Client: The target is hydrogenase maturation factor HypA from Archaeoglobales.

Target sequence: MHEMSFAEAIIRNVLRFAEEKQAKTVTSVRVRVGELLLINPEQLQFCFSVASKGTIAEGAKLEISVERADIRCLLCGRELSKDEMLCECGGFAQVKGGKDFILESVVVEV

Starting minibinder: RRRRRSIFIFGPDDGGTYDMLTTKKTARRLVRENPDSELNRRILEVVEEVADDDDDDEYYVHYYYNRIRLLQ

Co-folded model of the target and the binder:
Amino acid sequence: MHEMSFAEAIIRNVLRFAEEKQAKTVTSVRVRVGELLLINPEQLQFCFSVASKGTIAEGAKLEISVERADIRCLLCGRELSKDEMLCECGGFAQVKGGKDFILESVVVEV
Amino acid sequence: RRRRRSIFIFGPDDGGTYDMLTTKKTARRLVRENPDSELNRRILEVVEEVADDDDDDEYYVHYYYNRIRLLQ
Repeated sequence: MHEMSFAEAIIRNVLRFAEEKQAKTVTSVRVRVGELLLINPEQLQFCFSVASKGTIAEGAKLEISVERADIRCLLCGRELSKDEMLCECGGFAQVKGGKDFILESVVVEV
Repeated sequence: RRRRRSIFIFGPDDGGTYDMLTTKKTARRLVRENPDSELNRRILEVVEEVADDDDDDEYYVHYYYNRIRLLQ
């Protein structure tokens, strides 16, 4: 996945929300990124700084938390590795976490 | 002091909102007094990310029980 596309999605959503609330500046943004999305946090930080230029989010701090993959058997509930499609018990893998990309908080000055 | 910061926190979908005025000191106290409160923990986490060490600024917190998914 291309980190610039993720950064643009952050900025688009933050700006829509901030403008709806008549904010003057965005000072901080926090996102949660699933590890199964395979995003490099340092690259996301860089892309965020680029995407924010010329907007009220320019200079905002981006905080990134990485959500651990959580893969479970649908039948017995045993934790499975990222490469397991089938549990020893015969159940299929279900992703319970680690694929989300979520805006957790935004701090603005109004 | 003229700065007033607003914090918007997006929590699990539950259909409600919660608003409060807080400071770093108050947020720390509420977590200490209510250690099992996810609400208070989340508020303190954000306040500590943005506050200076001696920051006595007030933060107007809007906690939305509504997740914002950025890609689907």

Consultant: Every structure and binding outcome here is predicted from modeled complexes, not measured.

Client: What does p.Leu70Tyr do to the binder?

Consultant: Leu70, in a loop, nestles among target Ile10, Asn13, Phe101, Ile102 and Leu103, with a backbone hydrogen bond to Phe101. The substitution is a large predicted loss. No reliable binding arrangement emerges, perhaps because tyrosine fits that space poorly.

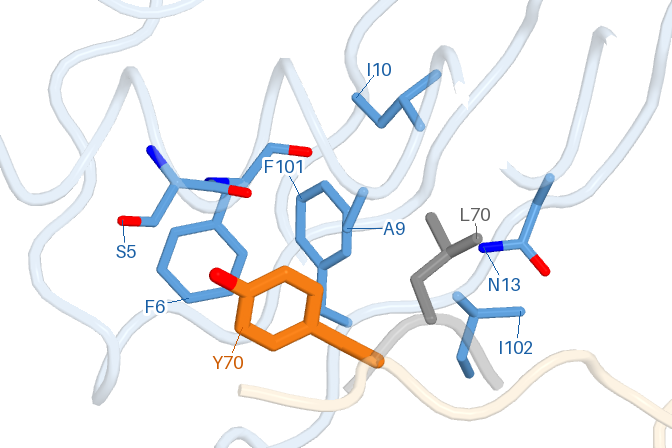
p.Leu70Tyr, with the old side chain gray, the new one orange and target residues, including Ile10 and Phe101, blue. Throughout, dashed lines are the polar contacts of just the one model drawn; the description keeps to bonds found in a majority of the models.

Client: What about p.Ile9Thr, p.Glu45Phe and p.Glu49His?

Consultant: First-strand Ile9 grazes target Glu104 and Ser105, while both second-helix glutamates form salt bridges with target Arg30. The variant badly underperforms in silico. Its placement is uncertain; losing those charge pairs may contribute.

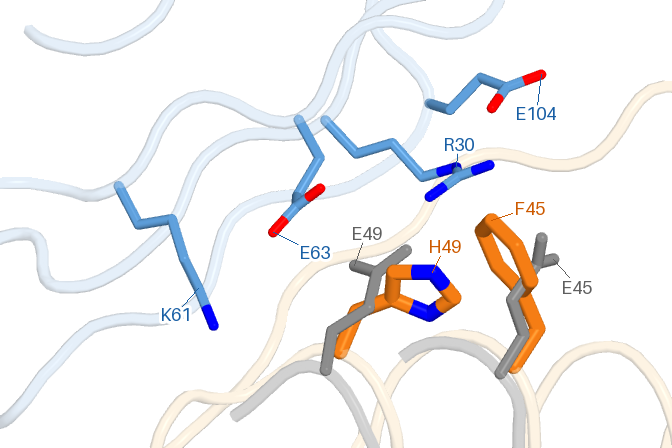
p.Glu45Phe and p.Glu49His, overlaid on the earlier pose, near target Arg30 and Glu63.

Client: And p.Leu70Phe?

Consultant: Replacing the leucine between target Ile10 and Leu103 is again predicted to be very damaging. The complex is unresolved even without tyrosine's hydroxyl, suggesting the ring itself fits poorly.

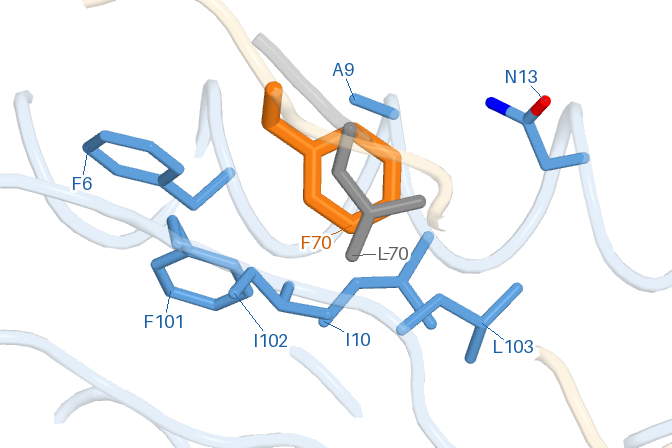
p.Leu70Phe among target Ile10, Phe101 and Leu103.

Client: How does p.Lys24Leu fare?

Consultant: Lys24, in the binder's first helix, has no lasting target contact. The predicted loss is large. No dependable complex forms, and the contacts do not explain why.

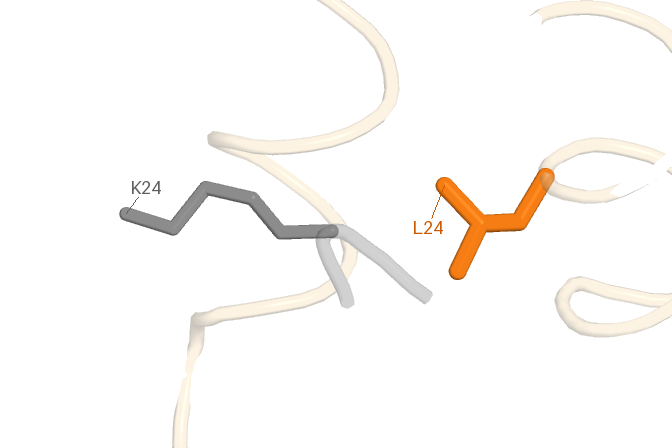
p.Lys24Leu, overlaid on the earlier pose, with no target residue nearby.

Client: What of p.Ser6Lys, p.Phe8Leu and p.Phe10Gln?

Consultant: These first-strand residues pair with the target backbone at Val108, Val106 and Glu104, and both rings touch target Phe17. Together the substitutions are predicted to be highly damaging. Docking becomes uncertain, possibly because the paired strands lose hydrophobic cover.

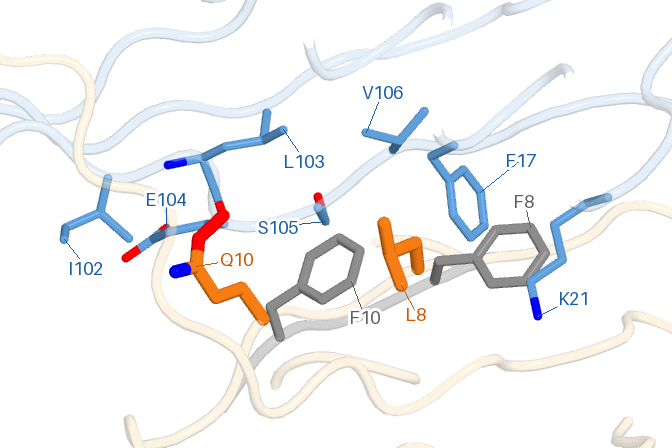
p.Phe8Leu and p.Phe10Gln beside target Phe17, Lys21 and Leu103.

Client: Does p.Ile68Leu matter?

Consultant: Loop residue Ile68 meets target Leu103 through packing and a backbone hydrogen bond. The variant underperforms in silico. It lacks a trustworthy placement, suggesting that shape matters here beyond hydrophobicity.

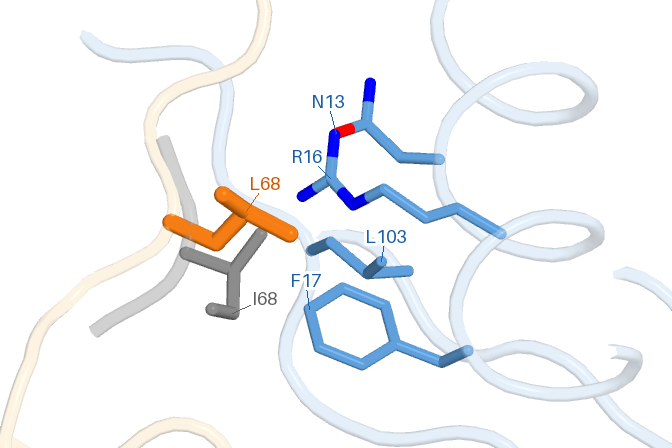
p.Ile68Leu near target Asn13 and Leu103.

Client: And p.Phe8Tyr?

Consultant: Binder Phe8 lies against target Phe17, Lys21 and Val108. Tyrosine is predicted to be tolerated, without gain. It keeps those contacts and the backbone bond, so the hydroxyl apparently adds little.

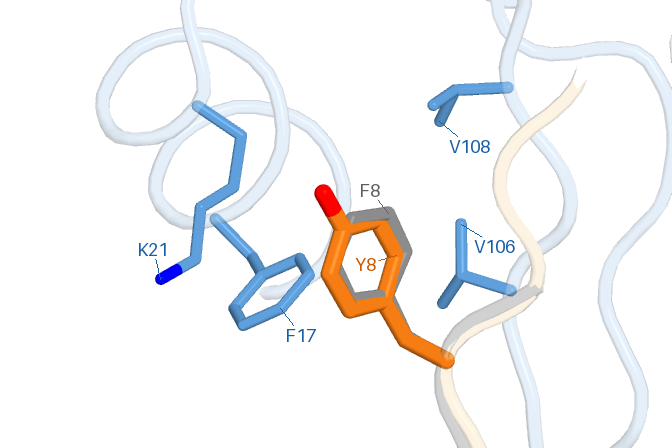
p.Phe8Tyr beside target Phe17, Lys21 and Val108.

Client: What about p.Phe8Val?

Consultant: This removes the ring from that same patch, and the variant performs about equally in silico. Valine loses the packing but keeps the backbone bond to target Val106, while binder His62 now touches target Lys21. Strand pairing may matter more than the ring.

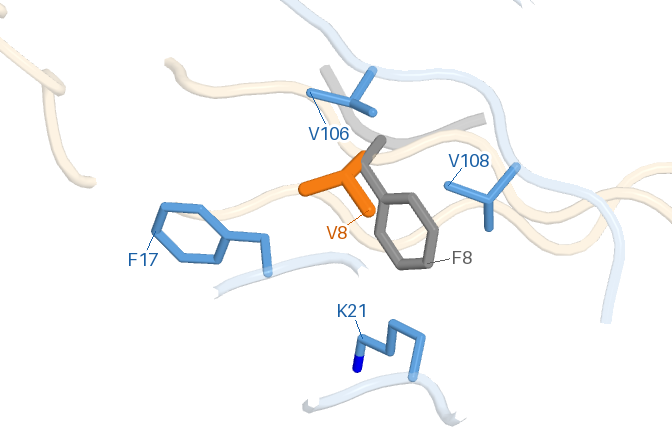
p.Phe8Val near target Phe17 and Val106.

Client: How do p.Asp14Gly, p.Arg67Asp and p.Ile68Tyr fare?

Consultant: Among these loop residues, Asp14 has no steady partner, Arg67 touches target Ile102 near the like-charged target Arg32, and Ile68 contacts target Leu103. The variant outperforms the start in silico and becomes the running best. Tyr68 keeps the old contacts and adds hydrogen bonds to target Asn13 and Arg16; Gly14 and Asp67 make no persistent contact. The new bonds and reduced repulsion may both help, but neither is isolated.

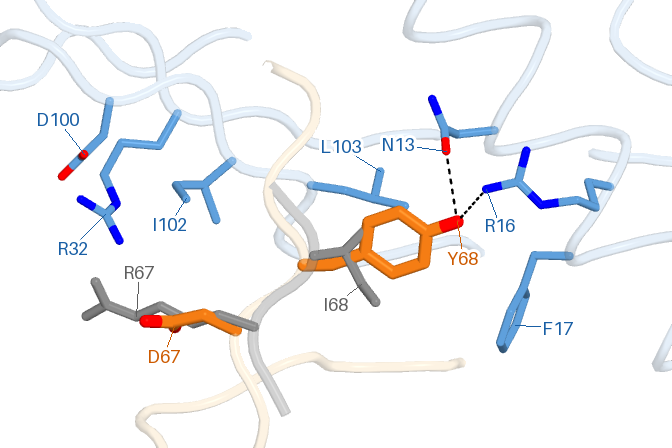
p.Arg67Asp and p.Ile68Tyr with target Asn13, Arg16, Arg32 and Leu103.

Client: From there, what about p.Glu49Asp, p.Val50Ala and p.Leu70Val?

Consultant: Glu49 pairs with target Arg30, loop residue Val50 touches target Val107, and Leu70 sits beside target Ile10. A large predicted loss follows. The binder finds no convincing position, plausibly because the shorter side chains cannot reach their partners.

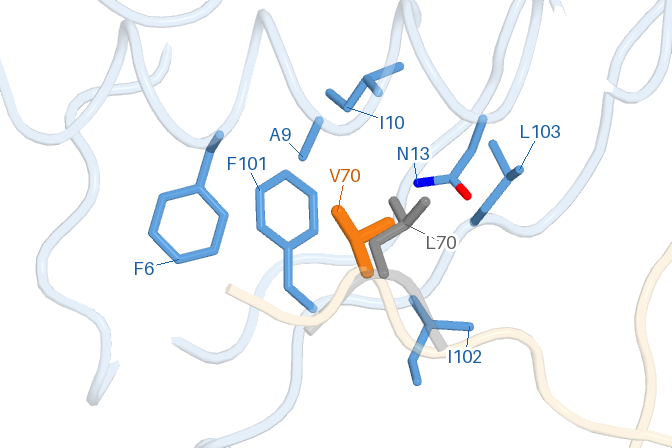
p.Leu70Val among target Ile10, Phe101 and Leu103.

Client: And p.Arg5Met, p.Tyr68Val and p.Arg69Lys?

Consultant: Binder Arg5 and Arg69 form salt bridges with target Glu109 and Asp100, respectively; Tyr68 bonds to the target helix. This variant underperforms the running best in silico. Lys69 preserves its bridge, Met5 merely rests against target Thr27 and Glu109, and Val68 retains only target Leu103. The missing polar contacts are a likely cause.

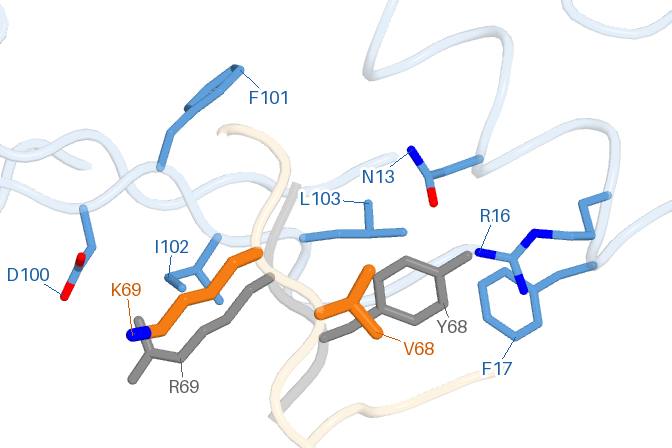
p.Tyr68Val and p.Arg69Lys near target Asn13, Arg16 and Asp100.

Client: What happens with p.Ser6Leu, p.Phe8Tyr and p.Glu49Ala?

Consultant: Ser6 and Phe8 both meet target Val108, and Glu49 contacts target Arg30, Lys61 and Glu63. The result is a predicted loss. Leu6 adds packing with target Val108 and Val110, but Tyr8 loses the former and Ala49 hardly reaches the target. Those losses may outweigh the addition.

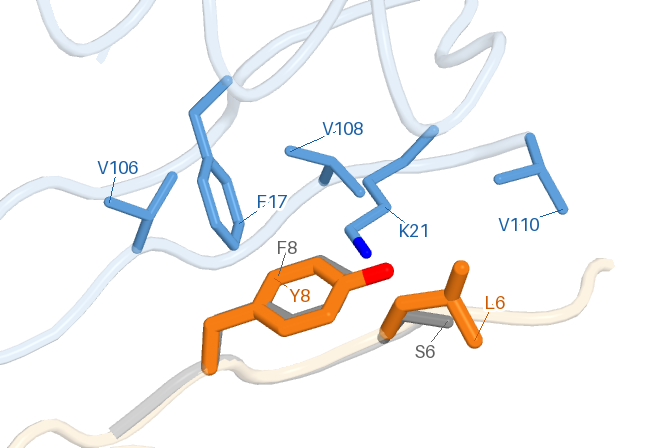
p.Ser6Leu and p.Phe8Tyr beside target Phe17, Val108 and Val110.

Client: What about p.Arg4Tyr, p.Glu49Lys and p.Tyr68Ser?

Consultant: Arg4 skims the target's C-terminus, Glu49 pairs with target Arg30, and Tyr68 bonds to target Asn13 and Arg16. The combination is predicted to be severely damaging. Its binding mode is unclear; lysine may repel target Arg30, and serine probably lacks tyrosine's reach.

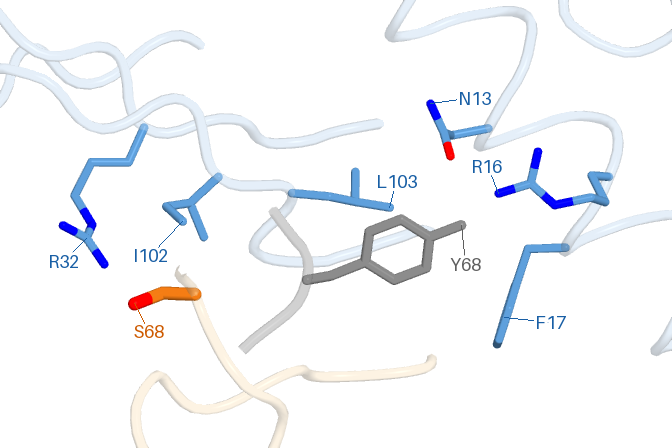
p.Tyr68Ser, overlaid on the earlier pose, near target Asn13 and Arg16.

Client: And p.Ser6Ile, p.Phe8Leu and p.Tyr64Asn?

Consultant: Ser6 pairs with the target backbone, Phe8 covers target Phe17, Lys21 and Val108, and third-strand Tyr64 hydrogen-bonds to that lysine. In silico, the variant underperforms by a wide margin. Ile6 gains packing with target Lys21, Val108 and Val110, but Leu8's side chain keeps only target Phe17, and Asn64 disengages. Removing both rings together may be the problem.

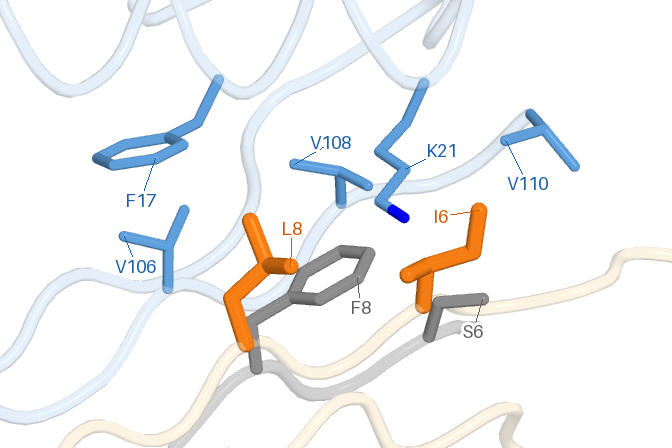
p.Ser6Ile and p.Phe8Leu with target Phe17, Lys21 and Val108.

Client: How about p.Ser6Ile, p.Phe8Glu and p.Tyr64Asp?

Consultant: These replace the same residues around target Lys21 and Val108, and the predicted loss is again large. Ile6 packs as before and Glu8 touches target Phe17, but binder Phe10 loses that ring and Asp64 has no stable partner. Carboxylates probably suit this largely hydrophobic patch poorly.

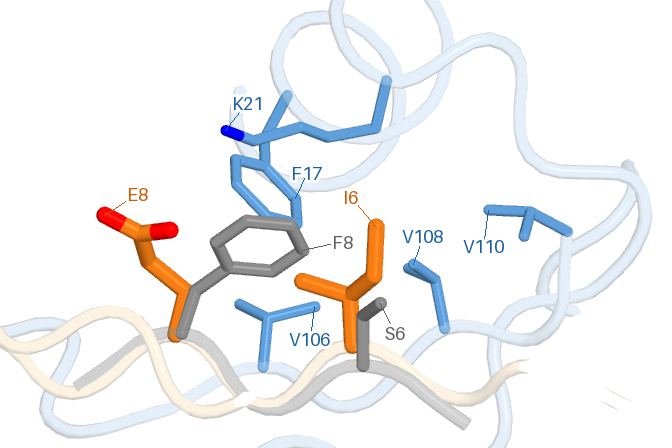
p.Ser6Ile and p.Phe8Glu with target Phe17, Lys21 and Val110.

Client: What of p.Ser6Ile, p.Asp13Phe and p.Glu49Ser?

Consultant: Ser6 bonds to the backbone of target Val108, loop residue Asp13 has no regular partner, and Glu49 bridges to target Arg30 beside the like-charged target Glu63. The set is predicted to be advantageous and becomes the running best. Ile6 adds packing with target Lys21, Val108 and Val110, Phe13 stays unengaged, and Ser49 keeps only a backbone hydrogen bond to target Lys61. Binder Arg42 gains a salt bridge with target Glu104. Better packing and less repulsion may help, though Ile6 also appears in losing variants and cannot take sole credit.

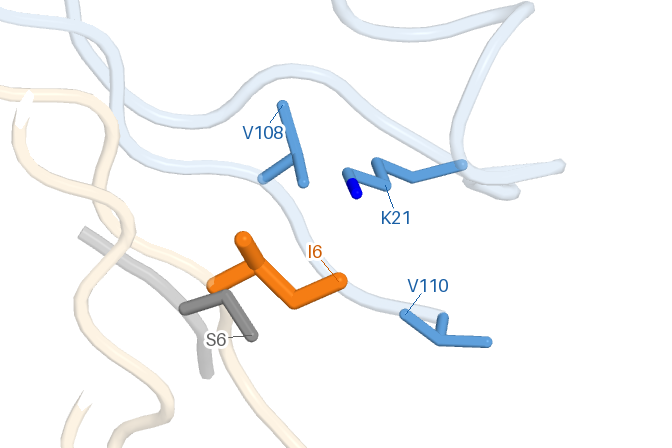
p.Ser6Ile beside target Lys21, Val108 and Val110.

Client: And p.Ile9Leu?

Consultant: Binder Ile9 only brushes target Glu104 and Ser105. Leucine brings a predicted gain and joins the running best. Its contact is just as faint, so the interface offers no clear explanation.

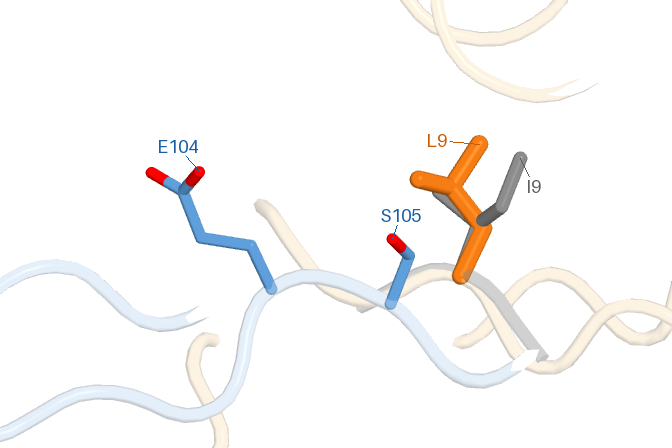
p.Ile9Leu near target Glu104 and Ser105.

Client: What does p.His62Glu do?

Consultant: Third-strand His62 leans on target Lys21 and hydrogen-bonds to it. The substitution is predicted to be neutral and is not kept. Glu62 forms a salt bridge with that lysine, apparently an even trade.

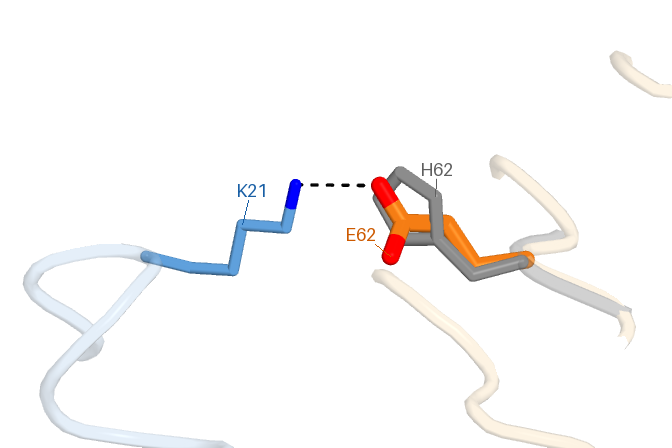
p.His62Glu beside target Lys21.

Client: And p.Tyr59Phe?

Consultant: Tyr59, on the same binder strand, makes no sustained target contact. The change is predicted to be tolerated, leaving the running best unchanged. Phe59 is equally unengaged, so the hydroxyl seems dispensable.

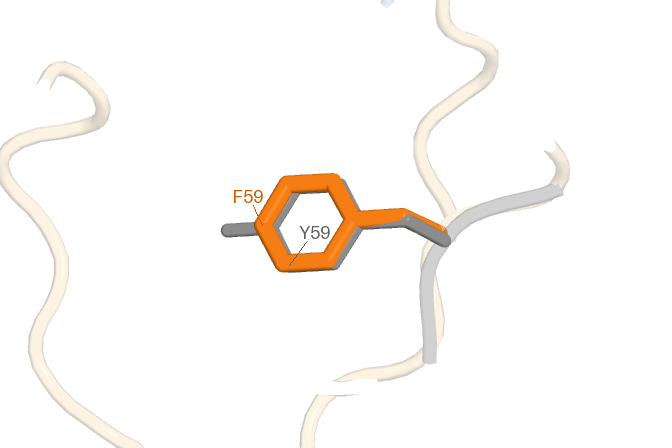
p.Tyr59Phe, with no target residue nearby.

Client: Which design is best overall?

Consultant: The one carrying p.Ser6Ile, p.Ile9Leu, p.Asp13Phe, p.Asp14Gly, p.Glu49Ser, p.Arg67Asp and p.Ile68Tyr. It far outperforms the start in silico, with a confidently modeled interface.

Its sequence: RRRRRIIFLFGPFGGGTYDMLTTKKTARRLVRENPDSELNRRILEVVESVADDDDDDEYYVHYYYNDYRLLQ

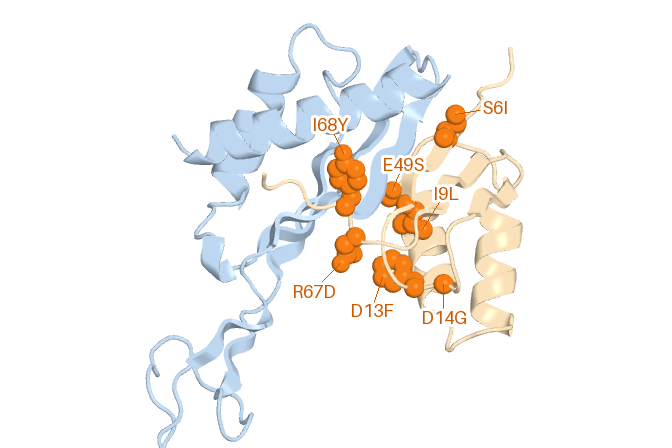
The final complex, with the target pale blue, the binder pale orange and side chains differing from the start as orange spheres.

Client: So what does this target want from a binder?

Consultant: The predictions favor backbone pairing along target residues 101 to 110, supported by hydrophobic side chains. On the binder's first strand, that means Ile6 against target Val108 and Val110, and Phe8 and Phe10 against target Phe17. Position 8 accepts tyrosine or valine as single changes, and position 9 prefers leucine to isoleucine.

In the binder's terminal loop, they favor Leu70 beside target Ile10 and Phe101, and Tyr68 reaching target Asn13 and Arg16. Complementary charges surround these contacts in the final model: binder Arg5, Arg42, Asp67 and Arg69 pair with target Glu109, Glu104, Arg32 and Asp100, respectively.

They disfavor aromatic rings at binder position 70, leucine at 24 or 68, and combinations that shrink Tyr68 or Leu70 or strip the rings from both 8 and 64.